Mutating a nanobody against a Bradyrhizobium DUF6894 protein

The target, a DUF6894 domain-containing protein from Bradyrhizobium: MARYFFHVSDGTLVLDDVGVELPDVASAQTTAIQLTAEILKDGMSGPLWSELCWRVEVTDSPQVGGQRFFVVNFSITS

The starting binder, a nanobody: QLQLVESGGGLVQAGGSLRLSCTASGRTLAMGWFRQGPGKEREFVASIMRVPERIYYADSVKGRFTISRDNAKNTLYLQMNSLKSEDTAVYYCAKAKDYRALQYRNVEEGYAVWGKGTRVTVSS

Modelled complex:
Amino acid sequence: MARYFFHVSDGTLVLDDVGVELPDVASAQTTAIQLTAEILKDGMSGPLWSELCWRVEVTDSPQVGGQRFFVVNFSITS
Amino acid sequence: QLQLVESGGGLVQAGGSLRLSCTASGRTLAMGWFRQGPGKEREFVASIMRVPERIYYADSVKGRFTISRDNAKNTLYLQMNSLKSEDTAVYYCAKAKDYRALQYRNVEEGYAVWGKGTRVTVSS
Repeated sequence: MARYFFHVSDGTLVLDDVGVELPDVASAQTTAIQLTAEILKDGMSGPLWSELCWRVEVTDSPQVGGQRFFVVNFSITS
Repeated sequence: QLQLVESGGGLVQAGGSLRLSCTASGRTLAMGWFRQGPGKEREFVASIMRVPERIYYADSVKGRFTISRDNAKNTLYLQMNSLKSEDTAVYYCAKAKDYRALQYRNVEEGYAVWGKGTRVTVSS
């Protein structure tokens, strides 16, 4: 079990200052993928037709500068 | 366009309980409840985020109020127990702008779509 923090950026960083207790990194990857899917679904309800570069950076800290476990990158390129 | 419809408000005696509902016309990543008492600014009550799964409460309601959701019905609930006269307010359901709810969960600026509100009056 470890606490994972799911920070989101589209050029501007939004910190996850709460985190989630999960059994392993695989569980954190699943959660990050689910978060990415929710972001995409939310965008489907409005205009999404601009070039975007998004990332979900999963770390061990509620603040910047933590140890990175992994990153999920997502972009829309015209 | 996403629409939010609150219901369940009413008159209740102090110490009593009331359950508010908010039905959304579409899917939402995060939602919250705010309230505005007579002559006061609107204040945060509670929020719920689907992924990562988490719930946050204002200190003034922690332990007395419970936020929950029914994803199948796109319905948000607020169970209010041990009600006090200071809980008298119009309660608003709100949809978060997006993933910014990770950080801006307890401020109005984090929310884009608002219901019209449901009135709760707690009498002594």

The target site combines hydrophobic residues (Phe6, Val8, Val14, Val18, Leu35, Ile39, Trp54) with acidic ones (Asp10, Asp16, Glu38). Numbering runs sequentially along each chain, following no antibody scheme. All structures and binding effects here are computed, not measured. Each variant mutates the parent, the best binder so far.

1. Binder Val51 touches target Gln34 and Leu35, Arg54 pairs with target Asp16, and Gln103 hydrogen-bonds to the target's Leu15 backbone. Does mutating valine 51 to methionine, arginine 54 to alanine and glutamine 103 to methionine compromise binding? Result: Yes, predicted binding suffers greatly. The binder cannot be placed reliably, so no contacts explain the loss.

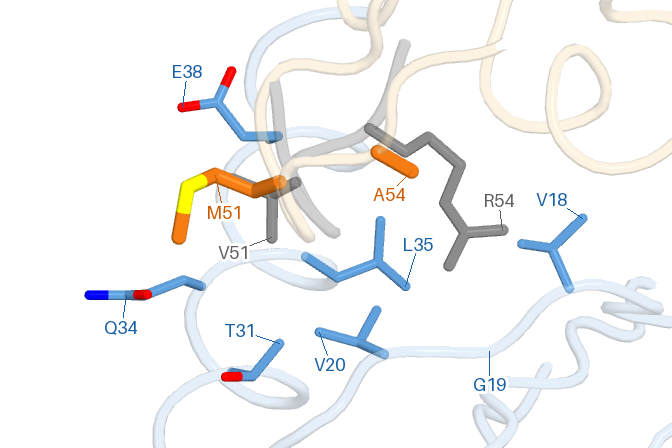
Valine 51 to methionine and arginine 54 to alanine near target Val18, Gln34 and Leu35, with old side chains gray, new ones orange and target residues blue. In every panel, a dashed line is a polar contact in that particular model; only those that persist from model to model count as bonds in the text.

2. Those Asp16 and Leu15 contacts remain in the parent. Does mutating arginine 54 to serine and glutamine 103 to asparagine give better affinity? Result: No, predicted affinity is poorer. Asn103 keeps the backbone bond, but Ser54 makes no lasting contact, suggesting that serine is too short.

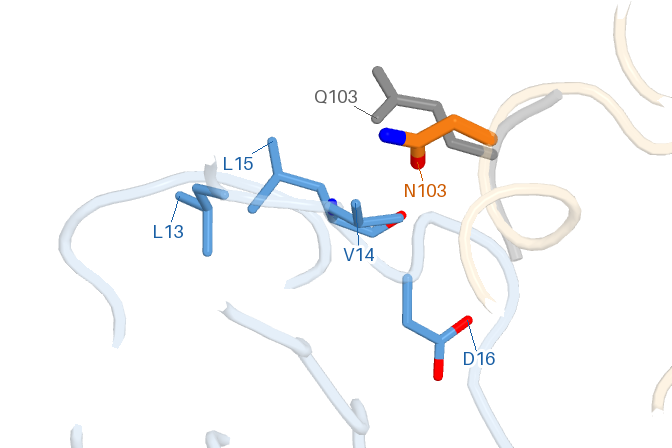
Glutamine 103 to asparagine beside target Val14 and Leu15.

3. Binder Tyr99 lies against target Val8, Val14, Ile39 and Trp54 and hydrogen-bonds to Asp10. Does tyrosine 99 to phenylalanine, with arginine 54 to serine, make association less stable? Result: Yes, modelled association is less stable. Phe99 loses the hydrogen bond and target Trp54, while Ser54 only grazes target Val18. Either loss could matter.

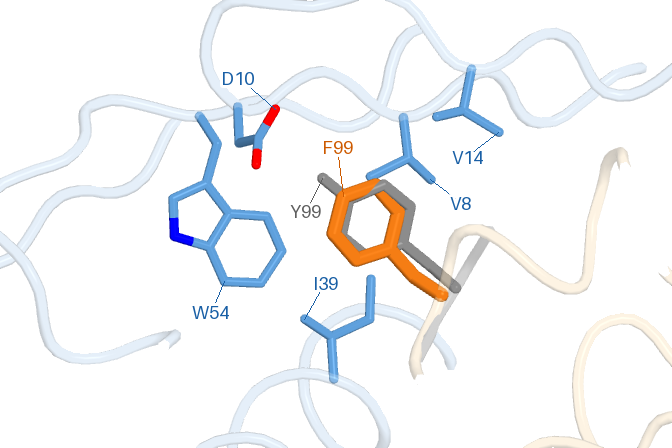
Tyrosine 99 to phenylalanine among target Val8, Asp10, Ile39 and Trp54.

4. Binder Val51 rests on the target helix, and Leu102 on target Val8 and Asp16. Does mutating valine 51 to isoleucine and leucine 102 to arginine compromise binding? Result: Yes, predicted binding weakens. Ile51 adds target Glu38, while Arg102 bonds to the target's Phe6 backbone and pairs with Asp16. These gains may not repay the cost of stripping water from arginine.

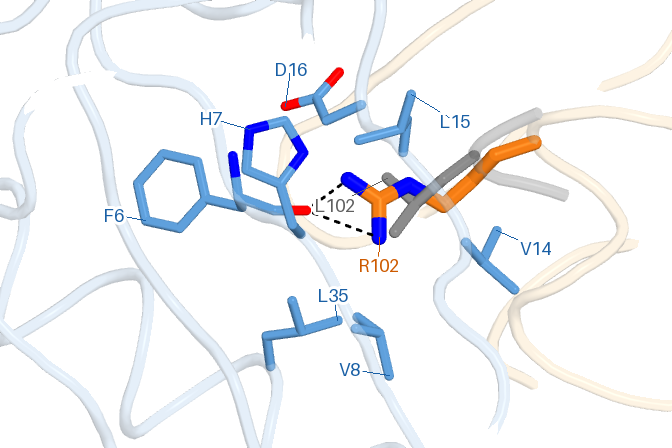
Leucine 102 to arginine near target Phe6, Val8 and Asp16.

5. Binder Pro52 touches target Phe6, Val20 and Thr31, and Tyr99 covers the patch around target Val8. Does mutating proline 52 to isoleucine and tyrosine 99 to aspartate improve affinity? Result: No, predicted affinity is far poorer. No dependable arrangement emerges, though a carboxylate plausibly suits neither the hydrophobic patch nor target Asp10.

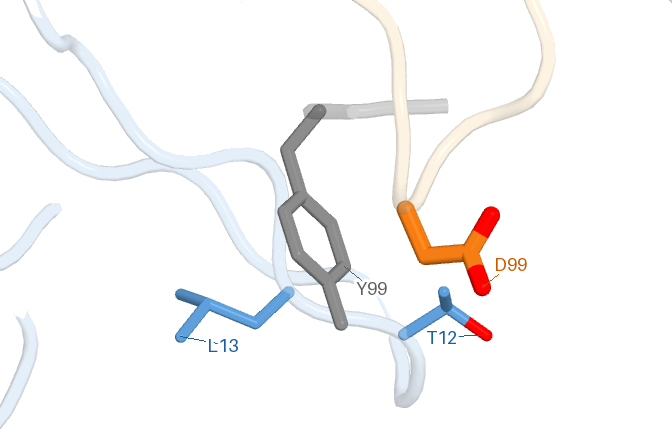
Tyrosine 99 to aspartate near target Thr12 and Leu13, with the old binder laid onto the new pose.

6. Binder Arg27 sits near the similarly charged target Lys41, while Arg54 meets target Asp16 and Val18. Does mutating arginine 27 to histidine and arginine 54 to tyrosine destabilize association? Result: No, modelled association becomes more stable, and this variant becomes the parent. His27 hydrogen-bonds to target Glu38 and touches Lys41 and Asp42. Tyr54 lies across target Asp16, Val18 and Gly19, hydrogen-bonding to Asp16 and the Gly19 backbone. Reduced repulsion and broader packing may both contribute.

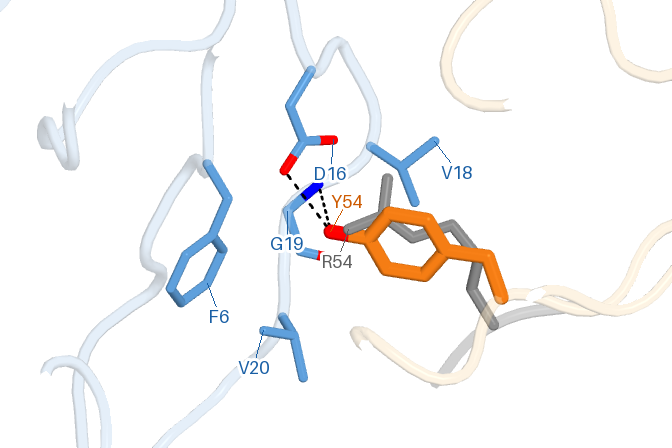
Arginine 54 to tyrosine beside target Asp16, Val18 and Gly19.

7. Binder Ala96 has no regular partner, while Gln103 contacts target Val14 and Leu15. Does mutating alanine 96 to proline and glutamine 103 to asparagine compromise binding? Result: No, it is a predicted improvement, and both mutations carry forward. Asn103 bonds to the target's Leu13 backbone and touches Val14. Binder Tyr99 trades target Asp10 for Leu35. Pro96 makes no lasting contact but may stiffen its loop.

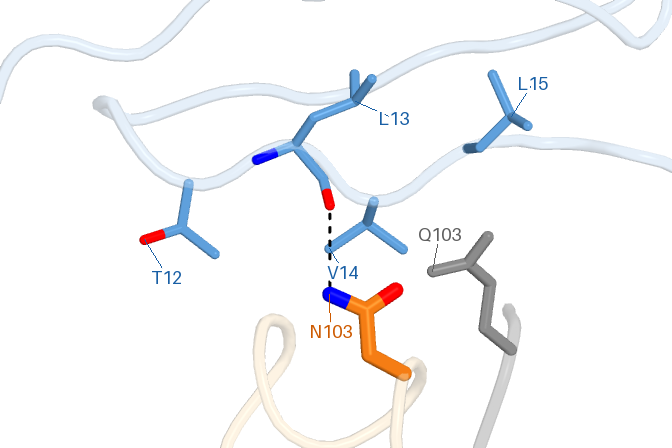
Glutamine 103 to asparagine beside target Leu13, Val14 and Leu15.

8. Binder Tyr54 spans target Asp16, Val18 and Gly19, Asp98 brushes target Asp42, and Glu108 has no consistent contact. Does mutating tyrosine 54 to glutamine, aspartate 98 to asparagine and glutamate 108 to asparagine give better affinity? Result: No, expected affinity is poorer. Gln54 retains the Asp16 bond and Val18 but loses Gly19. Contacts at the other positions are unchanged, so the missing ring is the likeliest cause.

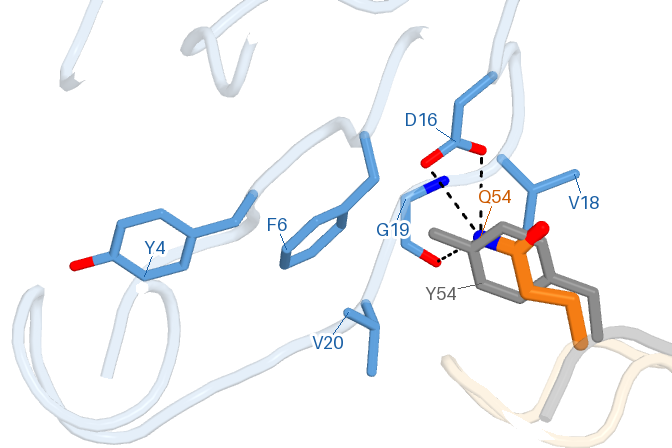
Tyrosine 54 to glutamine near target Asp16, Val18 and Gly19.

9. Binder Asp98 skims target Asp42, while Arg100 pairs with target Asp10 and leans on target Trp54. Does mutating aspartate 98 to glutamate and arginine 100 to glutamine make association less stable? Result: Yes, computed stability falls. Gln100 disengages and Glu98 approaches Asp10, probably replacing attraction with repulsion.

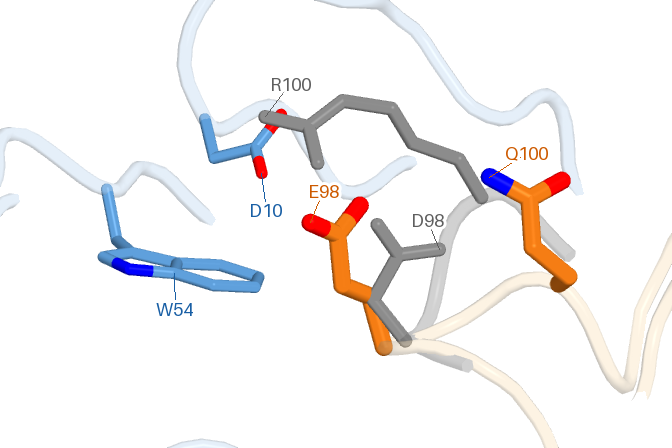
Arginine 100 to glutamine and aspartate 98 to glutamate near target Asp10 and Trp54, with the old binder laid onto the new pose.

10. Binder Pro52 touches target Phe6, and Arg100 holds target Asp10. Does mutating proline 52 to leucine and arginine 100 to phenylalanine compromise binding? Result: Yes, binding is predicted to suffer. Leu52 keeps Phe6, and Phe100 contacts target Val8, Ser9, Asp10 and Val14, but binder Tyr99 loses target Trp54. The new packing may not compensate for the lost salt bridge.

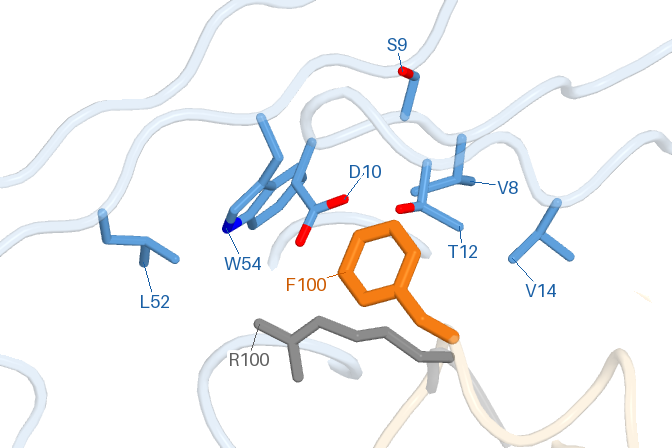
Arginine 100 to phenylalanine among target Val8, Ser9, Asp10 and Val14.

11. Binder Ile55, Val107 and Glu108 make no persistent target contact. Does mutating isoleucine 55 to threonine, valine 107 to serine and glutamate 108 to proline improve affinity? Result: Yes, predicted affinity is better, making this the parent. The new residues also lack target partners, so contacts do not explain the gain.

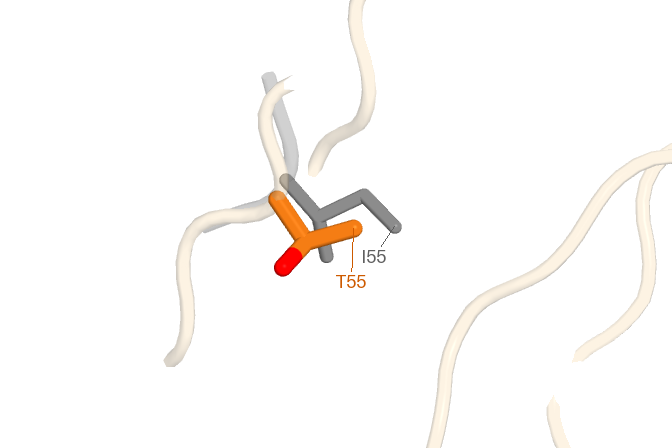
Isoleucine 55 to threonine, with no target residue close enough to draw.

12. Binder His27 meets target Glu38 and Lys41, and Tyr54 covers target Asp16, Val18 and Gly19. Does reverting histidine 27 to arginine and tyrosine 54 to arginine destabilize association? Result: Yes, the modelled complex is less stable. The arginines form salt bridges with Glu38 and Asp16, respectively, but repulsion from Lys41 and reduced packing around Asp16 may outweigh them.

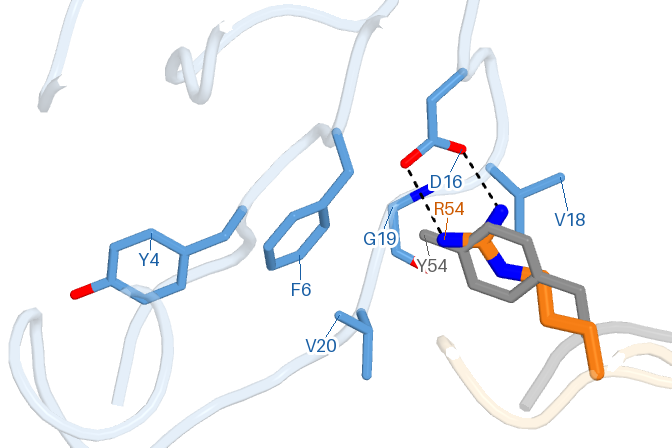
Tyrosine 54 to arginine beside target Asp16, Val18 and Gly19.

13. Binder His27 hydrogen-bonds to target Glu38, and Asn103 to the target's Leu13 backbone. Does mutating histidine 27 to arginine and asparagine 103 to lysine compromise binding? Result: Yes, predicted binding is weaker. Arg27 pairs with Glu38 but sits near target Lys41, while Lys103 merely brushes target Thr12, Leu13 and Val14. The lost backbone bond probably contributes.

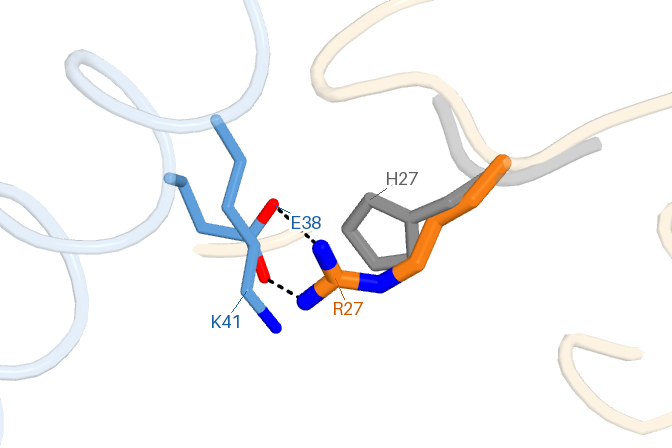
Histidine 27 to arginine near target Glu38 and Lys41.

14. Binder His27 rests against target Glu38 and Lys41, and Ala30 grazes target Met44. Does mutating histidine 27 to tyrosine and alanine 30 to valine give better affinity? Result: No, computed affinity is poorer. Tyr27 keeps histidine's contacts and adds target Asp42, while Val30 loses Met44. These small differences leave the decline unexplained.

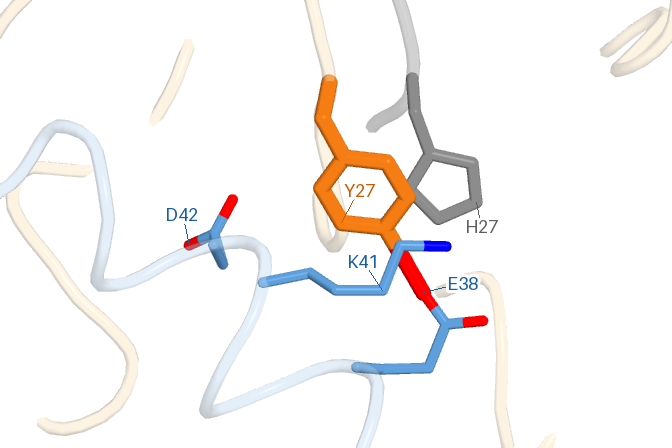
Histidine 27 to tyrosine near target Glu38, Lys41 and Asp42.

15. Binder Val51 touches target Gln34, Leu35 and Glu38, and Tyr56 touches target Val18. Does mutating valine 51 to leucine and tyrosine 56 to valine make association less stable? Result: Yes, predicted stability drops sharply. Leu51 keeps the same partners, but Val56 loses Val18, and binder Tyr54 loses its hydrogen bonds to target Asp16 and Gly19. Either mutation might unsettle Tyr54.

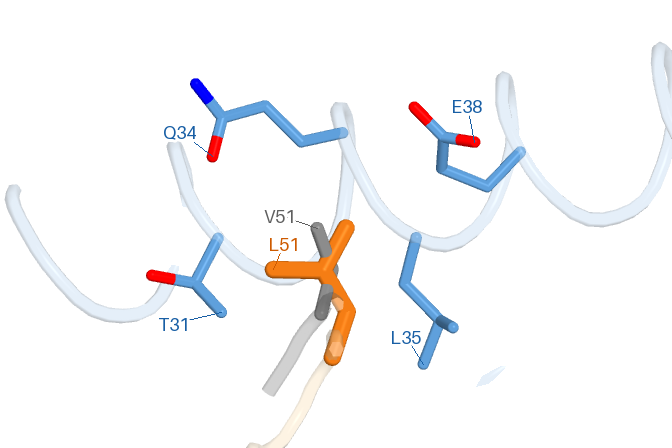
Valine 51 to leucine against target Gln34, Leu35 and Glu38.

16. Binder His27 bonds to target Glu38, and Asp98 now skims target Met44, Ser45 and Gly46. Does mutating histidine 27 to arginine and aspartate 98 to asparagine compromise binding? Result: No, predicted binding roughly matches the parent, which is retained. Asn98 stays peripheral, and Arg27 pairs with Glu38 without closely approaching target Lys41, which may explain why it is tolerated here.

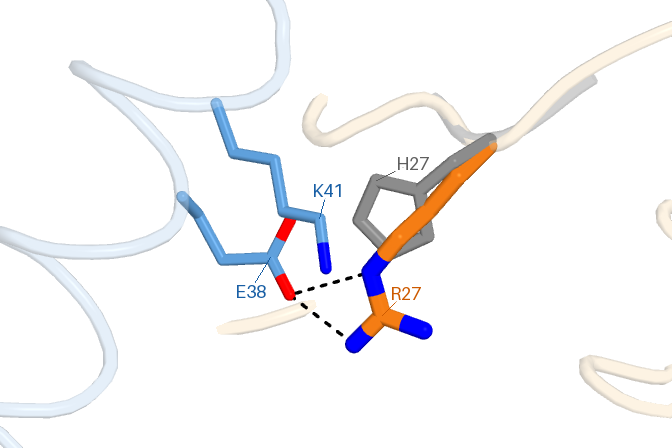
Histidine 27 to arginine beside target Glu38 and Lys41.

The best design is variant 11, which also carries the mutations of variants 6 and 7: QLQLVESGGGLVQAGGSLRLSCTASGHTLAMGWFRQGPGKEREFVASIMRVPEYTYYADSVKGRFTISRDNAKNTLYLQMNSLKSEDTAVYYCAKPKDYRALNYRNSPEGYAVWGKGTRVTVSS

It is predicted to bind far better than the starting nanobody, with a confidently modelled interface.

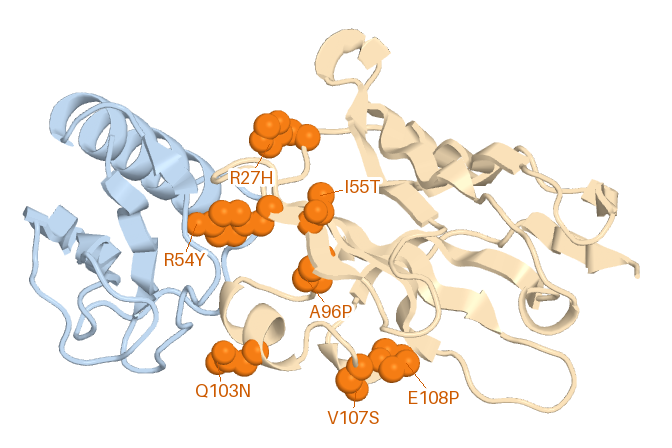
The final complex, with the target pale blue, the binder pale orange and side chains that differ from the start as orange spheres.

What, then, does this target want? The predictions favor binder rings that both pack and hydrogen-bond: Tyr54 across target Asp16, Val18 and Gly19, and Tyr99 on the hydrophobic patch, its backbone bonded to target Met44. They favor a positive Arg100 opposite target Asp10, a short polar Asn103 at the target's Leu13 backbone, and a residue such as His27 that engages target Glu38 without repelling Lys41. Binder Leu29, Val51, Pro52, Tyr56, Pro96 and Leu102 supply the surrounding packing, and the combination of Thr55, Ser107 and Pro108 is favored without direct contact.

The predictions disfavor variants with short side chains at binder position 54, charge at 99 or 102, or loss of Arg100 or Tyr56, and an added salt bridge is no guarantee of improvement. Because every variant combines mutations, each single-position preference remains an inference.